User: The target is sirohydrochlorin cobaltochelatase from Nitrososphaerota, and the binder is a 91-residue minibinder.

Target sequence: MTMHKTMIELVDSRVTTSLETDEINLPKKDVDVLIIGHGSKDPNAQLSIKYVVDGLKETYRNVSHCFLEIEEPNIAQGILKCEKDNPKVLVIVFYFLHEGAHVKRDIYEDLNPTLEKTSLKKVLITKHIGTDEKMIDLIIERAKEVENAN

Starting binder: SKKRKKLKKRAKRLFKVFKETFKEFLPFIGQDIGVSVDDIDFDESLFDVSNVESSEDIKNAILNYFELVLPEKVKNSDFFKLFMKAIKLFF

Predicted complex (target, then binder):
């Protein structure tokens, strides 16, 4: 199992949980997903979110990403792109491990004014990715593989 | 002894896989806390197996290495706590 497969599964789980909580009875192929990253100057971080987006495109109608800072598209640009796709439901995923009060506030300061100006009718916002037992499973599995290979 | 040599070899193999796994997650962690992967020196010479006599010693040597080489911003993260928990559960 790769780290990217683990992150794809975690994002899918957050979307699914949000749909269930709001009692949305749509197949995933009728749901659009926007993944919000923090933004980074590190090329490996820039690539990571793109792998996750690509991995979800087979499951959801449209999958896109945007960033809080540093990188484009920014949050306003990402939301406006999603509006042009005219989704029945848009699920916004906070793609980061730590939900600090400052990061959450900064995201909503960009997100809320833009959403209020759009024609998007149903928008769900997930719990952030955070840490998950699937990450523990990956770490342990890799250690076990090294021991079994010898 | 042969047993100690096997334990030290096991320690080095496990150390490498835990280190590479942590480094794979670093770009994701770094975006959240403002730490670049390039800011961290994973100096392997700081991994000390000289006193390893048991699996418990291997676990502690690996845990101690990560406590030593990682900056405080990384060590305060929820991911670091999860990573250390995974090492403990493996042993």
């Amino acid at each position: 199992m790769t780290m990217h497969k683990t992150m794809i599964e975690l994002v899918d789980s957050r979307v699914t949980t949000s749909l269930e909580t709001d009692e949305i009875n749509l197949p995933k192929k009728d749901v659009d997903v926007l993944i919000i990253g923090h933004g980074s100057k590190d090329p490996n971080a820039q690539l990571s979110i793109k792998y996750v987006v690509d991995g979800l495109k087979e499951t959801y109608r449209n999958v896109s990403h945007c960033f809080l800072e540093i990188e484009e598209p920014n949050i306003a640009q990402g939301i406006l792109k999603c509006e042009k796709d005219n989704p029945k439901v848009l699920v916004i995923v906070f793609y980061f491990l730590h939900e600090g009060a400052h990061v959450k506030r900064d995201i909503y300061e960009d997100l809320n004014p833009t959403l209020e100006k759009t024609s998007l009718k149903k928008v769900l916002i997930t719990k952030h990715i955070g840490t998950d037992e699937k990450m523990i499973d990956l770490i342990i599995e890799r250690a076990k593989e090294v021991e079994n290979a010898n | 002894s042969k047993k100690r040599k096997k334990l030290k070899k096991r320690a080095k193999r496990l150390f490498k896989v835990f280190k590479e796994t942590f480094k794979e997650f670093l770009p994701f962690i770094g975006q959240d806390i403002g730490v670049s992967v390039d800011d961290i020196d994973f100096d392997e010479s700081l991994f000390d197996v000289s006193n390893v006599e048991s699996s418990e010693d291997i676990k502690n040597a690996i845990l101690n290495y990560f406590e030593l080489v990682l900056p405080e911003k990384v060590k305060n993260s929820d991911f670091f706590k999860l990573f250390m928990k995974a090492i403990k559960l493996f042993f």

What is the site like?

Reply: One part is a target helix offering hydrophobic Met135, Ile136, Ile139 and Ala143 beside charged Arg142 and Glu147. The other is the target's Tyr95 to His98 loop, with Met7, His38 and Asn44 nearby. Every structure and outcome here is computed, and none comes from measurement.

User: The first trial swaps binder Lys85 to Asp. What happens?

Reply: Lys85 rests against target Ile136. The swap is predicted to be beneficial and joins the baseline. Asp85 has no steady partner, but binder Leu89 now meets target Ile140, so the gain may be indirect.

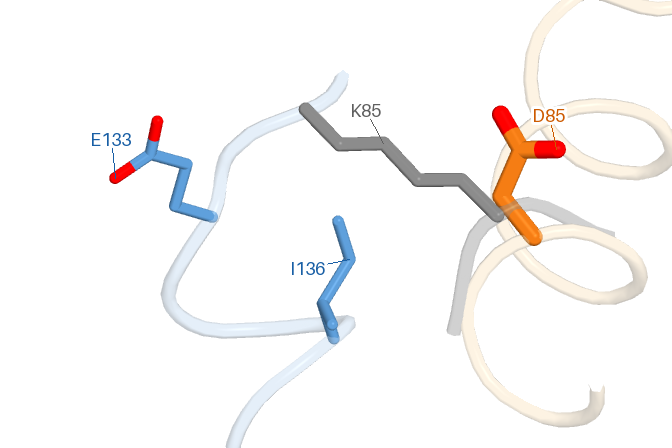
Lys85 to Asp near target Glu133 and Ile136, with the old side chain gray, the new one orange and target residues blue. In every panel, a dashed line is a polar contact in that particular model; only those that persist from model to model count as bonds in the text.

User: And binder Phe28 to Glu?

Reply: Phe28 sits among target Met7, Tyr95, Phe96, Leu97 and Ile129. The variant is expected to be a far weaker binder. It cannot be placed reliably, probably because this greasy pocket suits a ring much better than a charge.

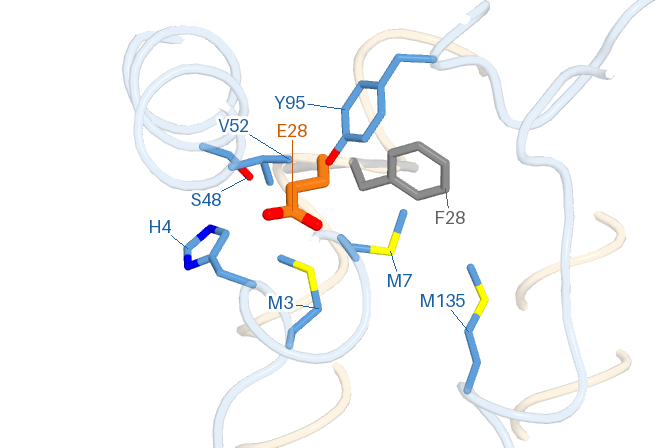
Phe28 to Glu, overlaid on the earlier pose, with target Met7, Tyr95 and Met135.

User: What about Leu14 to His, Phe18 to Val and Phe79 to Met?

Reply: In the binder's first helix, Leu14 touches target Ala143 and Glu147, and Phe18 touches Ile139 and Ala143. Fourth-helix Phe79 meets target Leu97 and Met135. The modelled interaction gets much weaker, leaving the pose uncertain. Poorer hydrophobic coverage is plausible, though no single swap can be blamed.

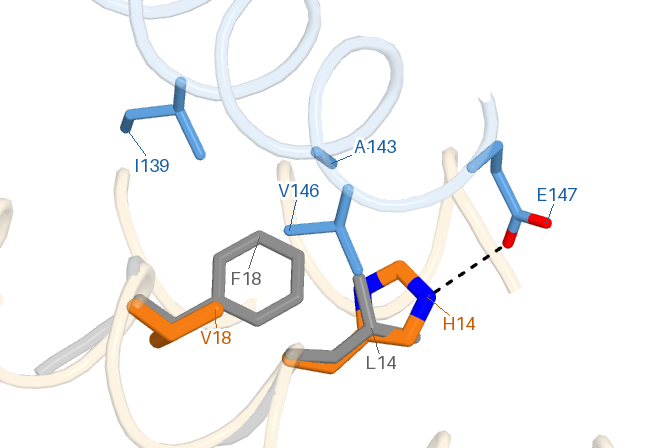
Leu14 to His and Phe18 to Val, with target Ile139, Ala143 and Glu147.

User: How about binder Arg10 to His with Glu24 to His?

Reply: They form salt bridges with target Glu147 and Arg142, respectively. The pair is predicted to be strongly deleterious, and no dependable pose emerges. Histidine, being mostly uncharged, probably replaces neither bridge.

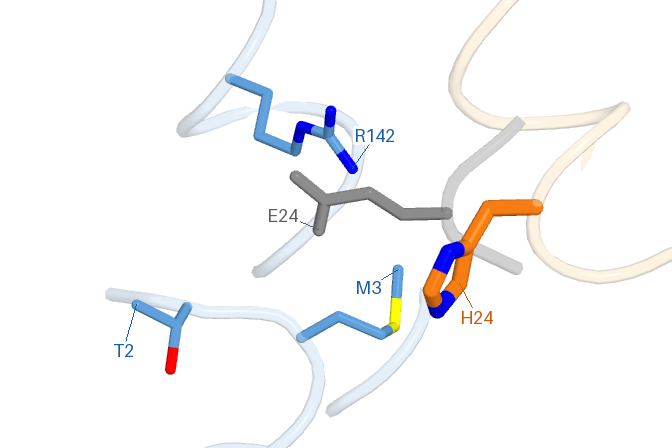
Glu24 to His, with target Thr2, Met3 and Arg142.

User: What do Glu44 to Asp and Ser77 to Thr do?

Reply: Both lie in binder loops, without lasting target contact. The modelled interaction gets stronger, and both enter the baseline. Asp44 still has no partner, while Thr77 reaches target Leu97. Its extra methyl group may help, but the swaps are not tested separately.

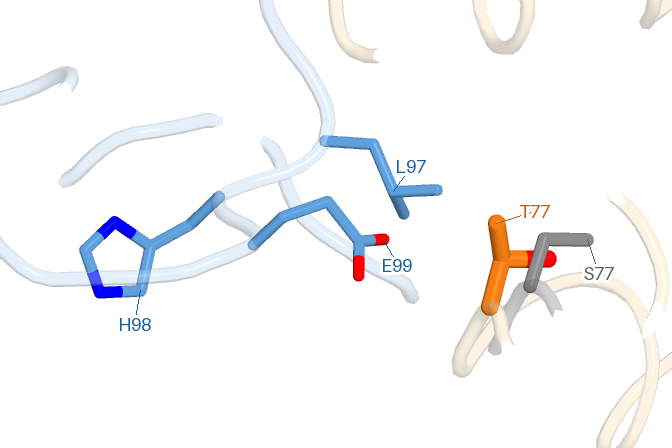
Ser77 to Thr, with target Leu97, His98 and Glu99.

User: And Leu46 to Gly?

Reply: This binder loop residue makes no steady target contact. The swap is predicted to be highly deleterious. Gly46 makes none either, yet binder Phe28 loses target Met7 and Phe96. Glycine may loosen the structure supporting the interface.

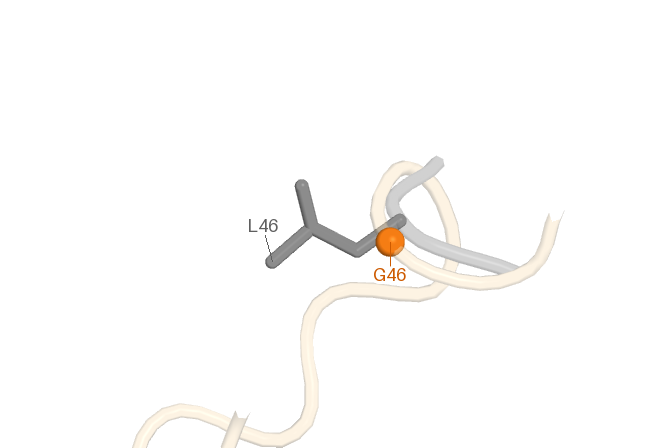
Leu46 to Gly, with the old binder overlaid on the new pose and no target residue close enough to draw.

User: What about binder Leu26 to Thr, Val69 to Ile and Asp78 to Glu?

Reply: Leu26 and Val69, in the first and second helices, lack target partners, while fourth-helix Asp78 grazes target Thr131. This variant is expected to be a much weaker binder. Contacts at those positions are unchanged, but binder Phe28 loses target Phe96 and Ile129, perhaps through altered internal packing.

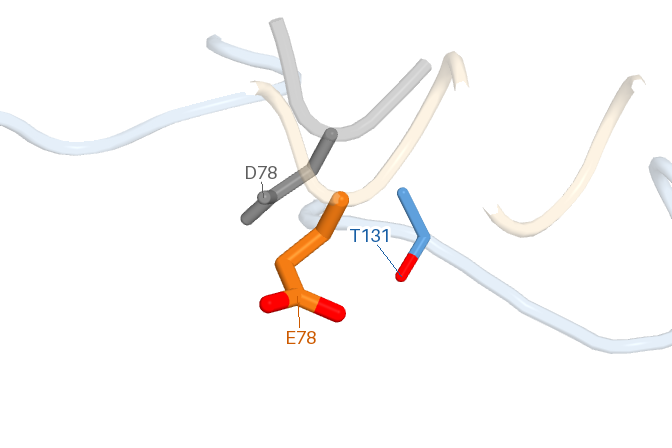
Asp78 to Glu, with target Thr131.

User: And Leu26 to Thr and Asp78 to Glu with Ile29 to Phe?

Reply: The first two start as before, and binder Ile29 lies against target Leu97. The combination is predicted to be beneficial and becomes the baseline. Phe29 only brushes Leu97, Glu78 reaches target His98, and binder Phe28 adds target Met135. The contrast with the previous trial could reflect adding Phe29, retaining Val69, or both.

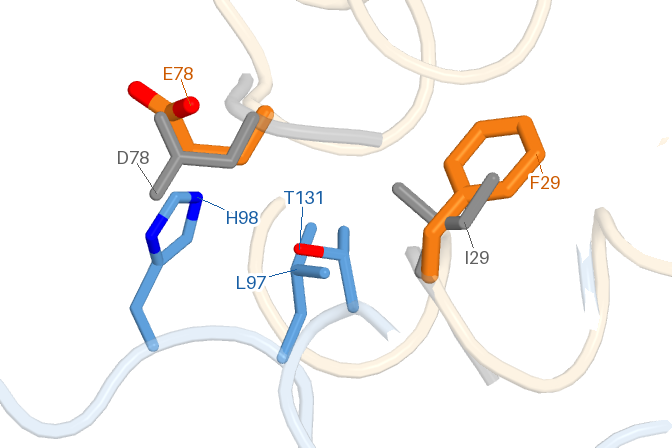
Asp78 to Glu and Ile29 to Phe, with target Leu97, His98 and Thr131.

User: What follows from binder Phe28 to Pro, Ser36 to Leu and Val37 to Glu?

Reply: Phe28 fills its pocket. In a binder loop, Ser36 touches target Asp42, and Val37 skims Asp42 and Asn44. The modelled interaction gets far weaker. Pro28 meets only target Ser48, and both loop positions disengage. Proline removes the ring and may distort the helix, though the loop swaps could contribute.

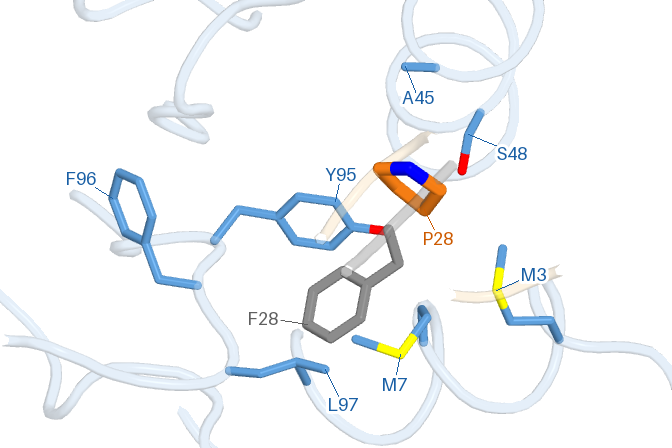
Phe28 to Pro, with target Ser48, Tyr95, Phe96 and Leu97.

User: How about binder Gln31 to Trp with Asp32 to Ile?

Reply: Both hydrogen-bond to the target backbone, Gln31 at His38 and Tyr95, Asp32 at Leu97 and His98. A much weaker binder is expected. Trp31 bonds instead to target Ala45's backbone and contacts Ser48, Ile49 and Tyr95, while Ile32 merely touches Leu97. Added bulk apparently cannot replace the original bonds.

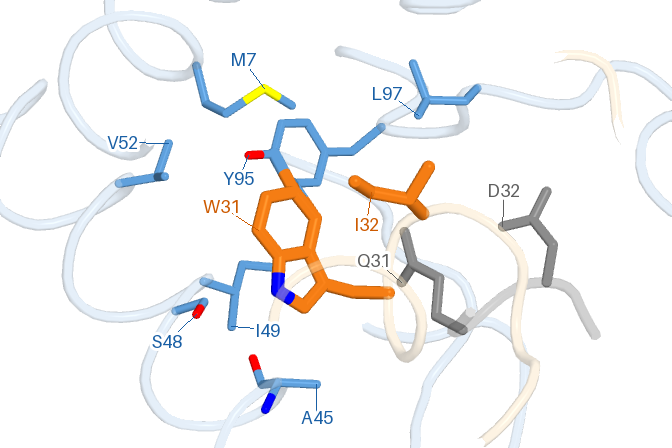
Gln31 to Trp and Asp32 to Ile, with target Ala45, Ser48, Tyr95 and Leu97.

User: And binder Val17 to Leu with Phe25 to Tyr?

Reply: Val17 touches target Arg142, Ala143 and Val146, and Phe25 touches Met3, Met135 and Leu138. The pair is predicted to be strongly deleterious. Leu17 keeps its partners, while Tyr25 hydrogen-bonds to target Gly130's backbone. The pose shifts and binder Phe18 loses target Ile139 and Ala143, which may outweigh the new bond.

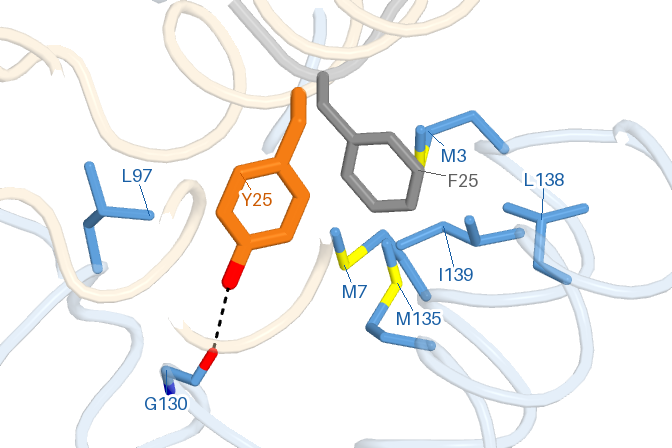
Phe25 to Tyr, with target Met3, Leu97, Gly130 and Met135.

User: What about binder Gln31 to Phe alone?

Reply: Gln31 links the backbones of target His38 and Tyr95. The modelled interaction gets much weaker. Phe31 lies against target Glu69 instead. Like tryptophan, it lacks the amide that seems to suit this spot.

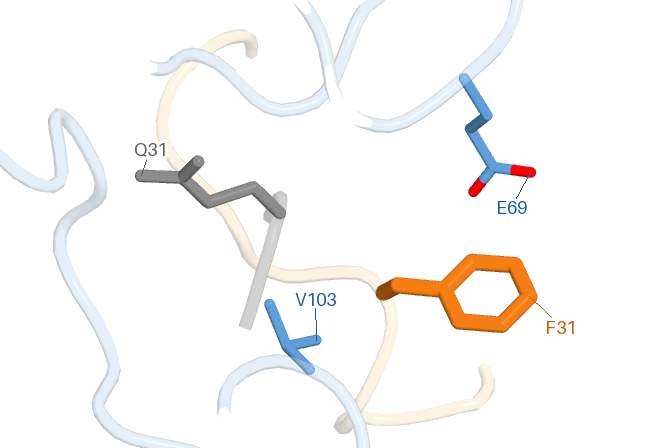
Gln31 to Phe, with the old binder overlaid on the new pose, beside target Glu69 and Val103.

User: And binder Pro27 to Leu?

Reply: Pro27 nestles against target Asn44 and Ala45. The variant is expected to be a far weaker binder. Leu27 touches target Asp42 and Asn44, while binder Phe28 loses target Tyr95 and Phe96. Compact proline may help position the neighbouring ring.

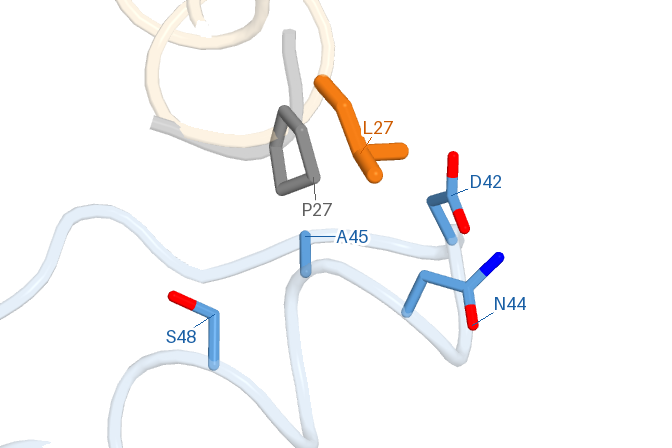
Pro27 to Leu, with target Asp42, Asn44 and Ala45.

User: What does binder Phe83 to Ser do?

Reply: Phe83, in the fourth helix, contacts target Ile139. The swap is predicted to be deleterious. Ser83 scarcely reaches Ile139, probably leaving it less well covered.

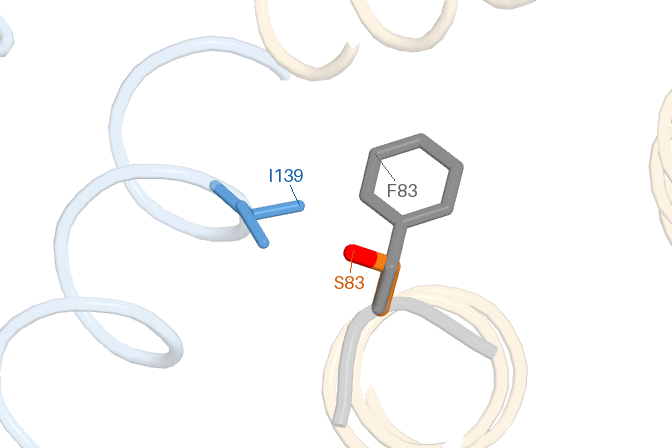
Phe83 to Ser, with target Ile139.

User: And binder Arg10 to Val with Glu24 to Lys?

Reply: These positions bridge to target Glu147 and Arg142, and Glu24 also touches Met3. The modelled interaction gets far weaker. Val10 disengages, and Lys24 keeps only Met3. As with the histidines, losing the salt bridges is the likely cause, though neither is tested alone.

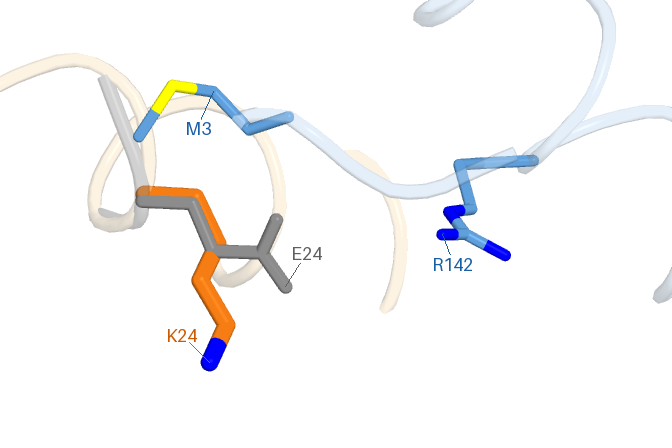
Glu24 to Lys, with target Met3 and Arg142.

User: Which design is best overall?

Reply: The baseline carrying Leu26 to Thr, Ile29 to Phe, Glu44 to Asp, Ser77 to Thr, Asp78 to Glu and Lys85 to Asp. It is expected to be a far stronger binder than the start, and its interface is predicted with confidence.

Final binder: SKKRKKLKKRAKRLFKVFKETFKEFTPFFGQDIGVSVDDIDFDDSLFDVSNVESSEDIKNAILNYFELVLPEKVKNTEFFKLFMDAIKLFF

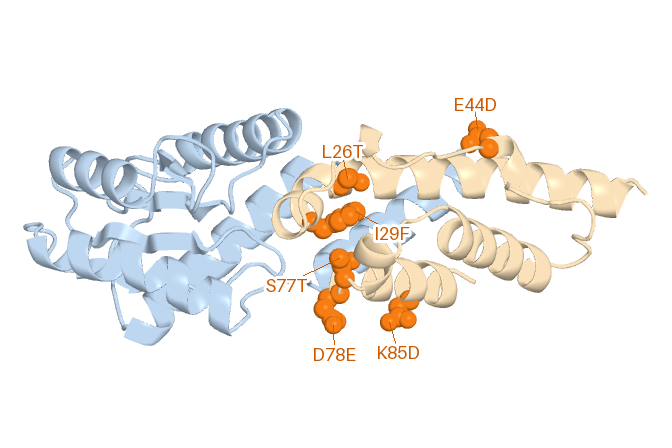
The final complex, with the target pale blue, the binder pale orange and changed side chains as orange spheres.

User: What does this target want from a binder?

Reply: The predictions favor an aromatic ring at binder position 28, filling the pocket by target Tyr95 and Phe96. Alongside it they favor compact Pro27, and polar Gln31 and Asp32 to bond with the target backbone. Along the target helix, they favor hydrophobic binder residues such as Leu14, Phe18, Phe25, Phe79 and Phe83, with positive Arg10 facing target Glu147 and negative Glu24 facing target Arg142. Much of that evidence comes from grouped swaps.

The predicted gains come from changes around this core. The predictions disfavor charge in the pocket, bulky rings at binder position 31, losing both salt bridges, and glycine at binder position 46, even though that residue has no steady target contact.